User: What surface does this minibinder cover on its target, an SCP2 domain-containing protein from Chloroflexota?

Target, possibly one domain of the protein: MPTFETAEDMQDVLRAMAELIQADAALLQASKGKNLTISYEFPDLDVFFYTNFLDGSVEAGLDEWEDADIQLTMDSDIFDGMFTGRVNAAKAAMKGELAFSGNVASAMRLQGLMDDFKRLYLQAKG

Starting binder: MRRKGRSAEEKRRELKEELLSLIREYYEKHQDRAEELEQLIEETEDEEEREEYERELREYQRIGFIFILGYYFGDDDEIEEIIEMAKAILAQ

Co-folded model of the target and the binder:
Amino acid sequence: MPTFETAEDMQDVLRAMAELIQADAALLQASKGKNLTISYEFPDLDVFFYTNFLDGSVEAGLDEWEDADIQLTMDSDIFDGMFTGRVNAAKAAMKGELAFSGNVASAMRLQGLMDDFKRLYLQAKG
Amino acid sequence: MRRKGRSAEEKRRELKEELLSLIREYYEKHQDRAEELEQLIEETEDEEEREEYERELREYQRIGFIFILGYYFGDDDEIEEIIEMAKAILAQ
């Protein structure tokens, strides 16, 4: 059973998440000293999302973003499952259900941000 | 609760610290080769050799990324599995 029935269903959640991300005091504090761009593509629904950390501020939105430091591609249900704990992300990547472009050093710079990301995603879903 | 022991929060922190240490060890072990591969990819004129170097570099980054996904998204059982995988790979 897919988590999102339509692109609009997912976009509504991601739009809410983007608003929360850009305003969350804890996340903005954790982003100080970090310059890192992340893009997501969800080909099952043809949906895009990005989060750009700019040393204490965050830009997020639903546009396609080229040349991100980290580029992720996965179906929308895999994304939901990773952030809710339903899907084992490492195994999904081993099976090719999650594709990655970037390097280990860039991915490690997300340390300290992911708990807030997960919290804000769950809040956006309601 | 039963007898005092490691809290759930302490166990998770210790698992994440152990995995992070293994991720750093993986990076350090492969960093020189990864840098060499980047140079070879840029310098080689033979397309077949360049593709082989690119595959090797991608596999290193892919394996590292899998460990990092375990670190960010794994529950305790998943992190324990990734720790054992990382130890096995590093023993090679």
């Amino acid at each position: 059973m897919p988590t999102f029935e339509t692109a609009e269903d997912m976009q509504d959640v991601l739009r809410a998440m983007a608003e929360l991300i850009q305003a969350d005091a804890a996340l903005l504090q954790a982003s100080k000293g970090k310059n890192l761009t992340i893009s997501y593509e969800f080909p099952d629904l043809d949906v895009f999302f990005y989060t750009n950390f700019l040393d204490g501020s965050v830009e997020a939105g639903l546009d396609e973003w080229e040349d991100a430091d980290i580029q992720l591609t996965m179906d929308s249900d895999i994304f939901d499952g990773m952030f809710t704990g339903r899907v084992n992300a490492a195994k999904a990547a081993m099976k090719g259900e999650l594709a990655f472009s970037g390097n280990v050093a860039s991915a490690m710079r997300l340390q300290g941000l992911m708990d807030d990301f997960k919290r804000l995603y769950l809040q956006a879903k309601g | 609760m039963r007898r005092k022991g490691r809290s759930a929060e302490e166990k998770r922190r210790e698992l994440k610290e152990e995995l992070l240490s293994l991720i750093r060890e993986y990076y350090e072990k492969h960093q020189d080769r990864a840098e060499e591969l980047e140079q070879l990819i840029e310098e080689t004129e033979d397309e077949e050799e360049r593709e082989e170097y690119e595959r090797e570099l991608r596999e290193y980054q892919r394996i590292g990324f899998i460990f990092i996904l375990g670190y960010y998204f794994g529950d305790d059982d998943e992190i324990e599995e990734i720790i054992e995988m990382a130890k096995a790979i590093l023993a090679q």

Expert: It covers a largely helical patch rich in methionine, alanine, leucine and phenylalanine, with some polar and charged residues alongside. The binder's second helix supplies most contacts, helped by the first and third. All structures and binding outcomes here come from a model, and none is measured. Mutations always refer to the binder, and the residues they touch belong to the target. Each variant is built on and compared with the best design so far, the parent sequence.

User: What does I23V+Q61V+F73Y do?

Expert: Binder Ile23 touches Met108, Gln61 hydrogen-bonds to the Val104 backbone, and Phe73 sits among Met82, Phe83, Ala89, Met114 and Lys118. The variant comes out far behind in the prediction, with no reliable placement. Burying a hydroxyl in a greasy pocket may be costly, and valine's side chain cannot hydrogen-bond, but neither effect is isolated.

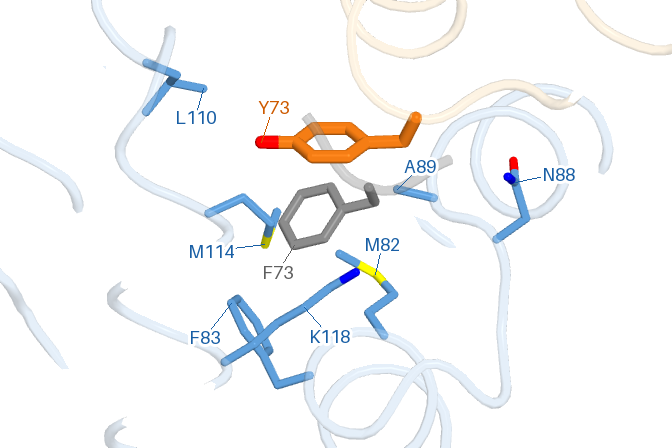
F73Y near target Met82, Phe83 and Met114, with the old side chain gray, the new one orange and target residues blue. Dashes in these pictures mark polar contacts in a single prediction; the discussion ignores those that don't recur across predictions.

User: And Y60E+Y72S+E81R?

Expert: Binder Tyr60 grazes Val104, and Glu81 forms a salt bridge with Lys91. Tyr72 lies against Leu110, Gln111 and Met114 and hydrogen-bonds to the target backbone. By the model, this variant is far less likely to bind. Its position is uncertain, but serine plausibly leaves the ring's space empty, while arginine could repel Lys91.

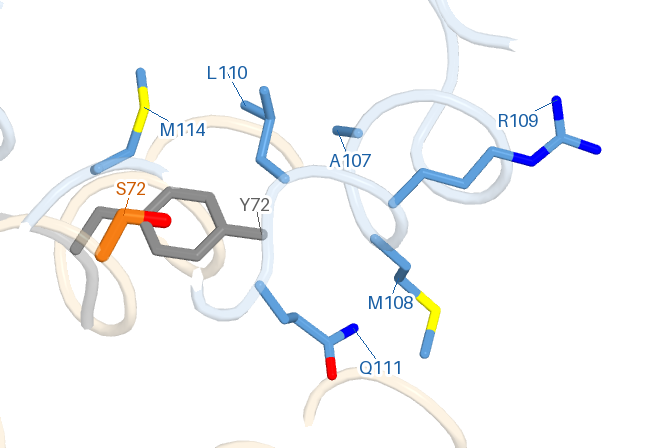
Y72S beside target Leu110, Gln111 and Met114.

User: How about K4G+L20M+Y72Q?

Expert: Binder Lys4, in a loop, has no stable partner, Leu20 touches Met108, and Tyr72 covers Leu110, Gln111 and Met114. The variant is predicted to bind more weakly. Met20 keeps Met108, while Gln72 retains a hydrogen bond to the Ala107 backbone but loses Met114 and Lys118. Hydrogen bonding here seems a poor substitute for the ring's bulk.

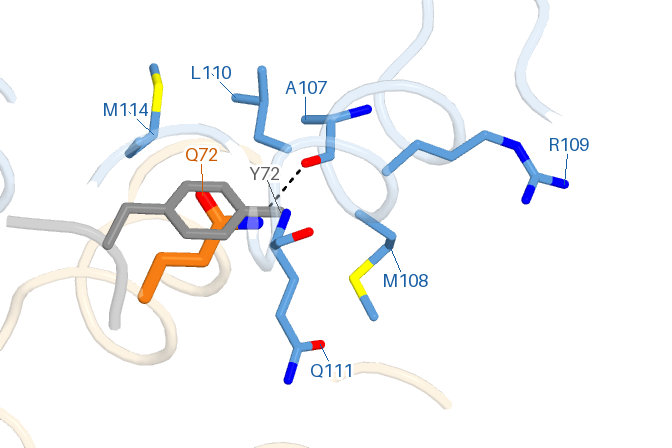
Y72Q with target Ala107, Leu110, Gln111 and Met114.

User: What happens with Y60L+L69I+F73V+E78T?

Expert: Binder Tyr60 skims Val104, Leu69 meets Ala89, Ala90 and Leu98, Phe73 fills its pocket, and Glu78 touches Asn88. These mutations are expected to reduce affinity greatly. Ile69 keeps only Ala90 and Val73 only Met114, while Leu60 disengages and Thr78 meets Ala90 and Lys91. Lost hydrophobic packing along the second helix is the likeliest cause.

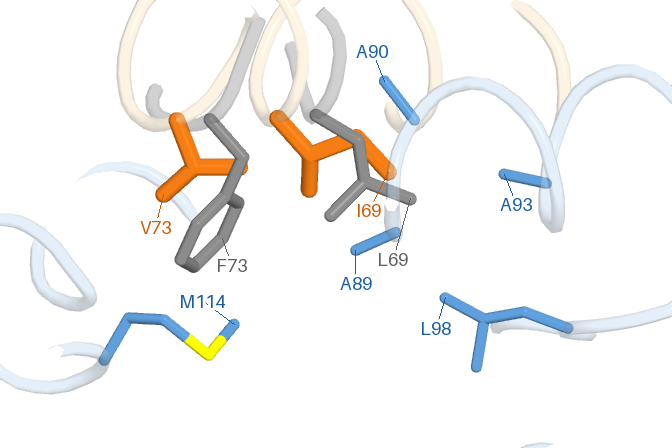
F73V and L69I near target Ala89, Ala90, Leu98 and Met114, with the old binder laid onto the new pose.

User: What about Y27N+G64K+Y71W?

Expert: Binder Tyr27 rests on Val104, Gly64 just reaches it, and Tyr71 hydrogen-bonds to Gln111. The result is far inferior by the score, and no dependable complex emerges. Lysine may not fit where glycine lets the helix approach closely, though either tyrosine's loss could also matter.

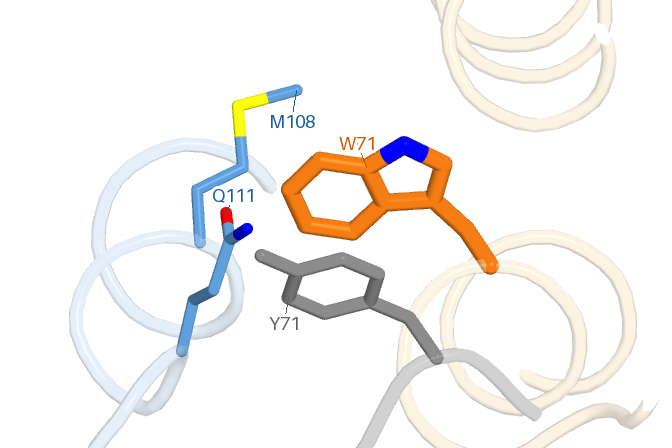
Y71W beside target Met108 and Gln111.

User: And L20M+Q61N+Y72F?

Expert: Binder Leu20 touches Met108, Gln61 meets Asn103 and the Val104 backbone, and Tyr72 hydrogen-bonds to the backbone of Ala107, Met108 and Gln111. This variant comes out ahead in the prediction and becomes the parent sequence. Phe72 gives up those bonds but keeps the ring's packing, suggesting that the hydroxyl is dispensable. Asn61 preserves glutamine's contacts, Met20 moves to Gln111, and binder Arg24 gains a hydrogen bond to Gln111. No single mutation can take the credit.

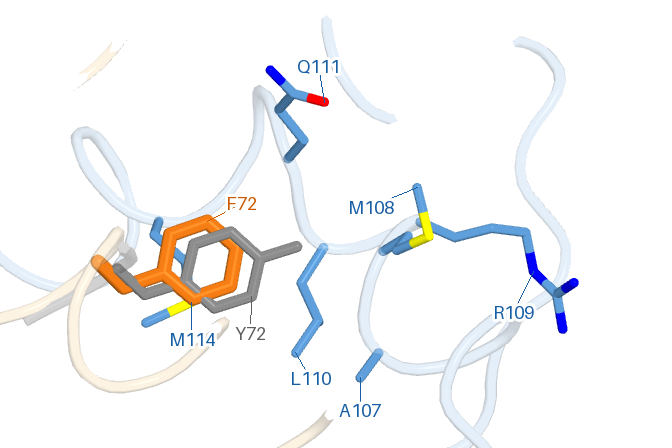
Y72F among target Ala107, Met108, Leu110, Gln111 and Met114.

User: What does F65M+L69I+F73L+M85L do?

Expert: Binder Phe65 nestles against target Leu72, Leu98 and Phe100, Leu69 and Phe73 share Ala89, and Met85 touches Met94. Binding is much less likely, by the model, which finds no convincing arrangement. Every replacement is still hydrophobic, so size and shape probably matter as well as greasiness.

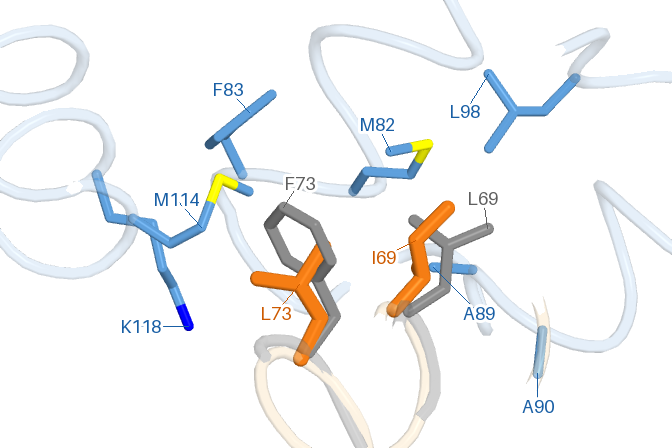
F73L and L69I near target Phe83, Ala89, Leu98 and Met114.

User: How about K16R+S21A+H30N?

Expert: None of these first-helix residues holds a steady target contact. The prediction is essentially level, so the parent sequence stays. Arg16 gains a salt bridge to Asp115, perhaps worth little because water competes for exposed charges.

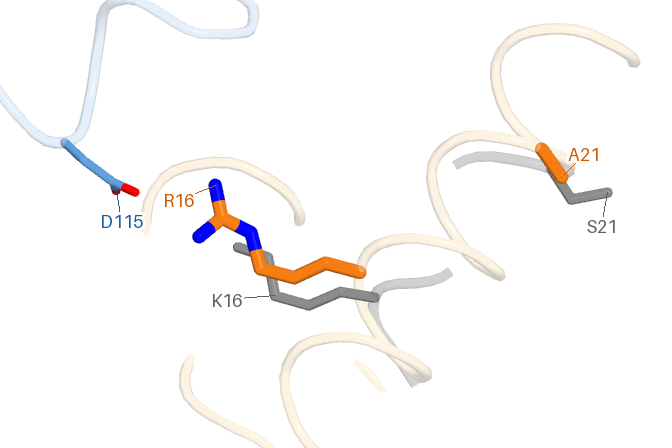
K16R and S21A with target Asp115.

User: And R3E+D77E+A88E?

Expert: Binder Arg3, in a loop, and Asp77 and Ala88, in the third helix, lack lasting partners. Predicted binding is about the same, and the mutations are not kept. The glutamates make no steady contacts either, which probably explains the tolerance.

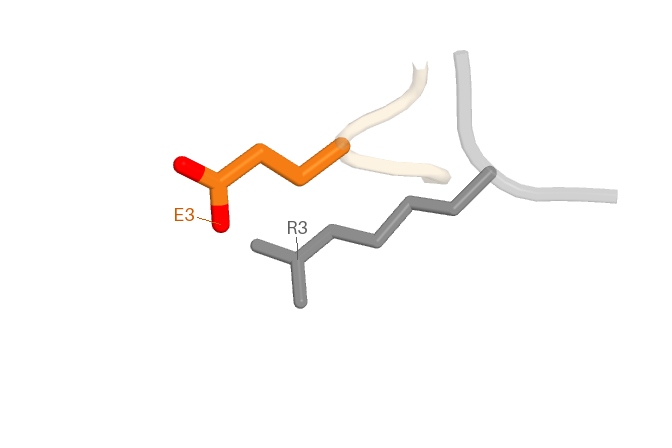
R3E with the old binder laid onto the new pose and no target residue close enough to draw.

User: What happens with Q39R+I68L+F72K+E81D?

Expert: Binder Gln39 has no regular partner, Ile68 touches Ala107 and Met108, Phe72 covers Leu110, Gln111 and Met114, and Glu81 pairs with Lys91. The variant falls far behind in the prediction and cannot be placed with confidence. A charged lysine at the ring's largely nonpolar site is a likely contributor.

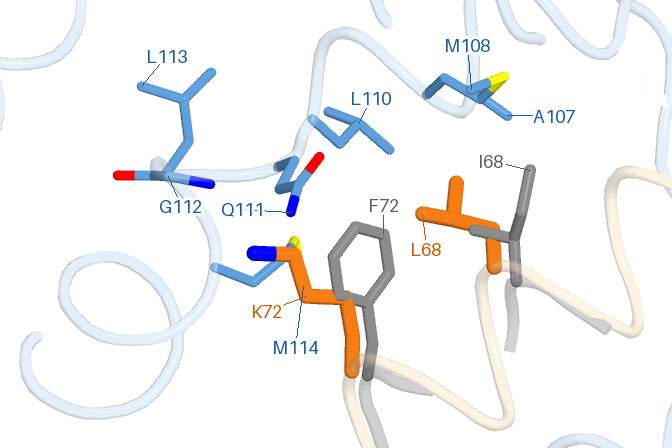
F72K and I68L near target Met108, Leu110 and Met114, with the variant laid onto the earlier design's pose.

User: What about I23V+G64L+F65H+E78F?

Expert: Binder Ile23 touches Met108, Gly64 brushes Val104, Phe65 occupies the site by Leu98 and Phe100, and Glu78 hydrogen-bonds to Asn88. Much weaker binding is predicted, with no trustworthy pose. Histidine may be too polar for that site, and leucine at 64 may crowd the interface, as suspected for lysine.

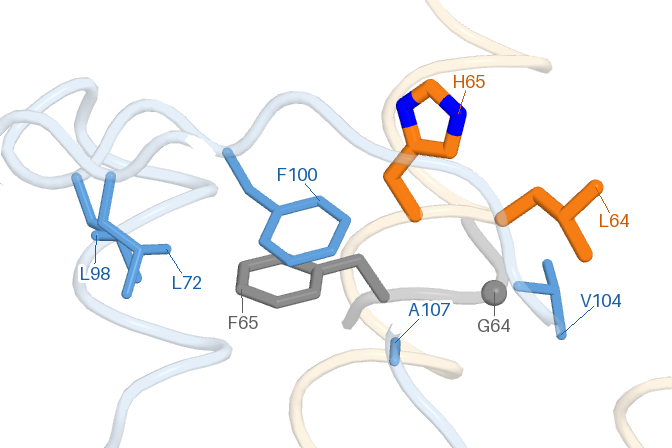
F65H and G64L near target Leu72, Leu98, Phe100 and Val104.

User: And I68L+D76L+E81L+I82Q?

Expert: Binder Ile68 meets Ala107 and Met108, Asp76 has no stable contact, Glu81 pairs with Lys91, and Ile82 touches Ala90. Expected affinity hardly changes, and the parent sequence stands. Leu68 keeps both partners, Leu76 stays free, the salt bridge disappears, and Gln82 only grazes Ala90. These third-helix contacts appear to be secondary.

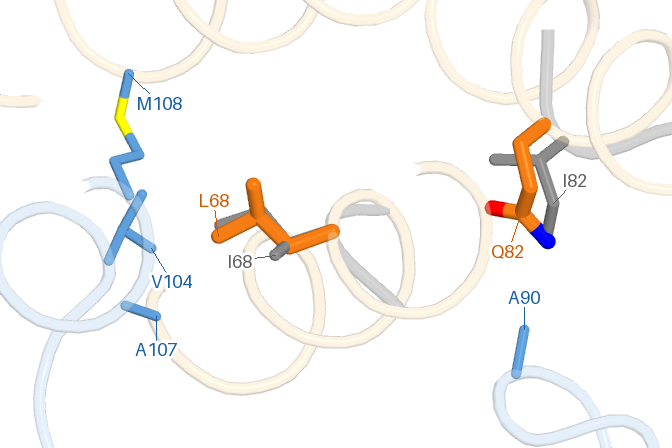
I68L and I82Q with target Ala90, Ala107 and Met108.

User: What does F65I+L69M+E81D do?

Expert: Binder Phe65 and Leu69 pack around Leu98 and its neighbors, while Glu81 reaches Lys91. By the score, the variant is greatly inferior. Ile65 retains only Phe100, Met69 loses Ala90, and Asp81 makes no salt bridge. Since the previous variant loses that bridge without evident cost, poorer packing at 65 and 69 is the likelier explanation.

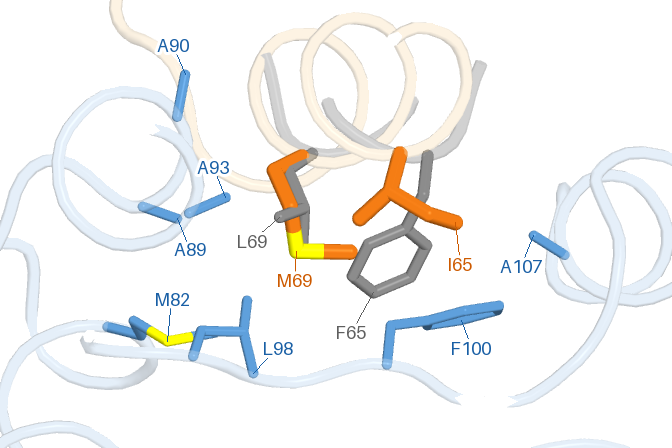
L69M and F65I near target Ala89, Ala90, Leu98 and Phe100.

User: How about R24L+N61S+L69F+F72L?

Expert: Binder Arg24 and Asn61 hydrogen-bond to Gln111 and the Val104 backbone, respectively. Leu69 touches Ala89, Ala90 and Leu98, and Phe72 extends to Met114. The set is expected to reduce affinity. The binder shifts, both hydrogen bonds vanish, Phe69 trades Ala90 for Phe100 and Leu110, and Leu72 loses Met114. The bulkier residue at 69 may displace the helix, with its new contacts failing to repay the losses.

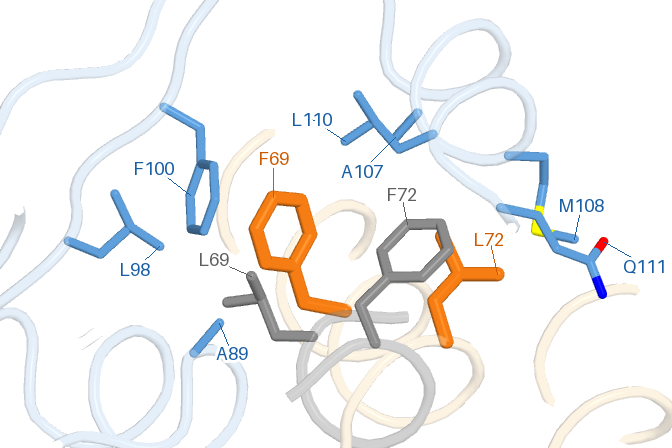
L69F and F72L among target Leu98, Phe100, Leu110 and Gln111.

User: What about K16R+I68L+D77E+E78A?

Expert: Binder Lys16 and Asp77 lack steady partners, Ile68 touches Ala107 and Met108, and Glu78 hydrogen-bonds to Asn88. The variant is predicted to bind more tightly and becomes the parent sequence. Arg16 pairs with Asp115, Leu68 keeps the same partners, Glu77 stays free, and Ala78 scarcely reaches Asn88. The first three mutations each appear in variants with unchanged predictions, hinting at E78A or the combination. The contacts do not clearly explain the gain.

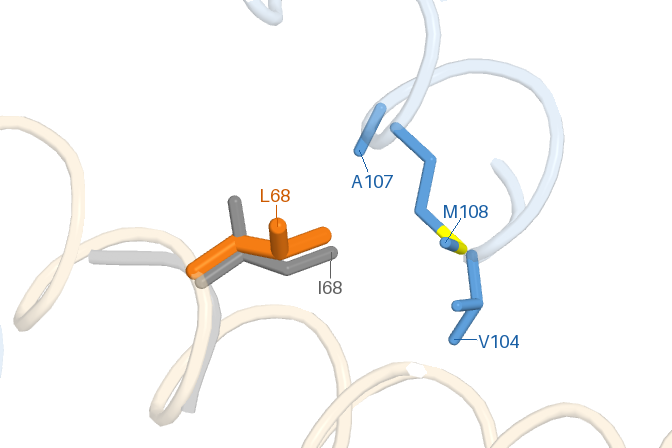
I68L beside target Val104, Ala107 and Met108.

User: And R62L+I66F+L68W?

Expert: Binder Arg62 lightly touches Ala93 and Met94, Ile66 rests on Ala90 and Met94, and Leu68 on Ala107 and Met108. The prediction puts this variant far behind, without a credible binding position. Large rings may not fit where the helix lies close against target alanines.

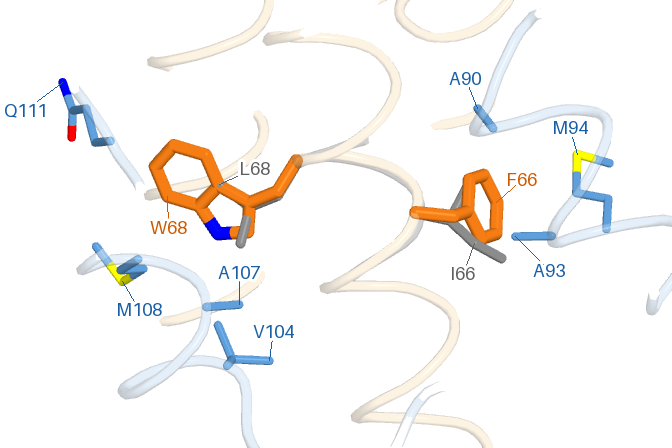
L68W and I66F near target Ala90, Met94, Ala107 and Met108.

User: What happens with Y60L+L69K+Y71R?

Expert: Binder Tyr60 now leans on Val104, Leu69 on Ala89, Ala90 and Leu98, and Tyr71 on Gln111. A large drop in affinity is expected. The pose is unresolved, but burying lysine's charge among nonpolar residues is a plausible cause.

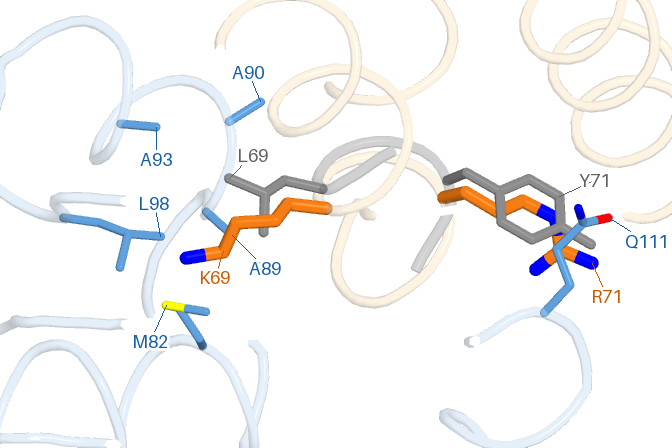
L69K and Y71R near target Ala89, Leu98 and Gln111, with the variant laid onto the earlier design's pose.

User: How about L68I+L69F+F73M?

Expert: Binder Leu68 meets Ala107 and Met108, Leu69 lies by Ala89 and Leu98, and Phe73 reaches Met82, Phe83 and Met114. This variant is far less likely to bind, by the model, and has no reliable placement. Isoleucine occupies 68 in earlier parent sequences, so suspicion falls on crowding at 69 and the missing ring at 73.

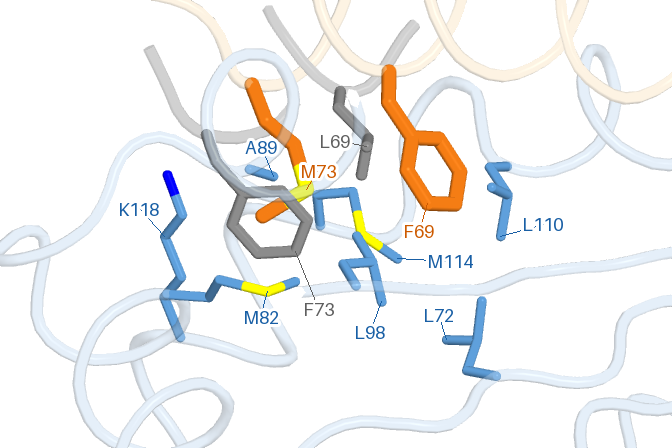
F73M and L69F among target Met82, Ala89, Leu98 and Met114.

User: Which design is best overall, and what does this target want from a binder?

Expert: The best carries L20M+Q61N+Y72F and K16R+I68L+D77E+E78A. It comes out far ahead of the start in the prediction, with a confidently modelled interface.

Its sequence: MRRKGRSAEEKRRELREELMSLIREYYEKHQDRAEELEQLIEETEDEEEREEYERELREYNRIGFIFLLGYFFGDDEAIEEIIEMAKAILAQ

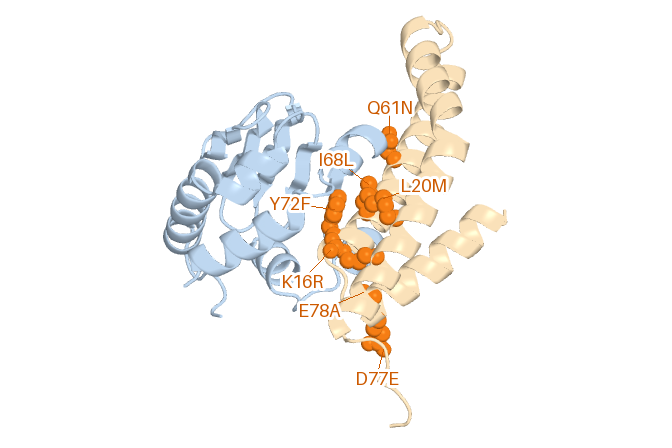
The whole final complex, with the target pale blue, the binder pale orange and side chains that differ from the start as orange spheres.

The predictions favor a closely fitted hydrophobic face on the binder's second helix: Phe65 against target Leu72, Leu98 and Phe100, Leu69 against Ala89, Ala90 and Leu98, Phe72 across Leu110, Gln111 and Met114, and Phe73 in the pocket by Met82 and Phe83. Around these, they favor medium aliphatic side chains at 66 and 68, glycine at 64, and an amide at 61 that hydrogen-bonds to the target's Val104 backbone. The first helix adds support at target Met108, Gln111 and Asp115, while the contacts of binder positions 78, 81 and 82 seem more expendable.

The predictions disfavor shrinking the central rings, putting charged or more polar groups in the hydrophobic sites, and adding bulk at 64, 66, 68 or 69. Because the mutations come in groups, each single-position preference remains an inference.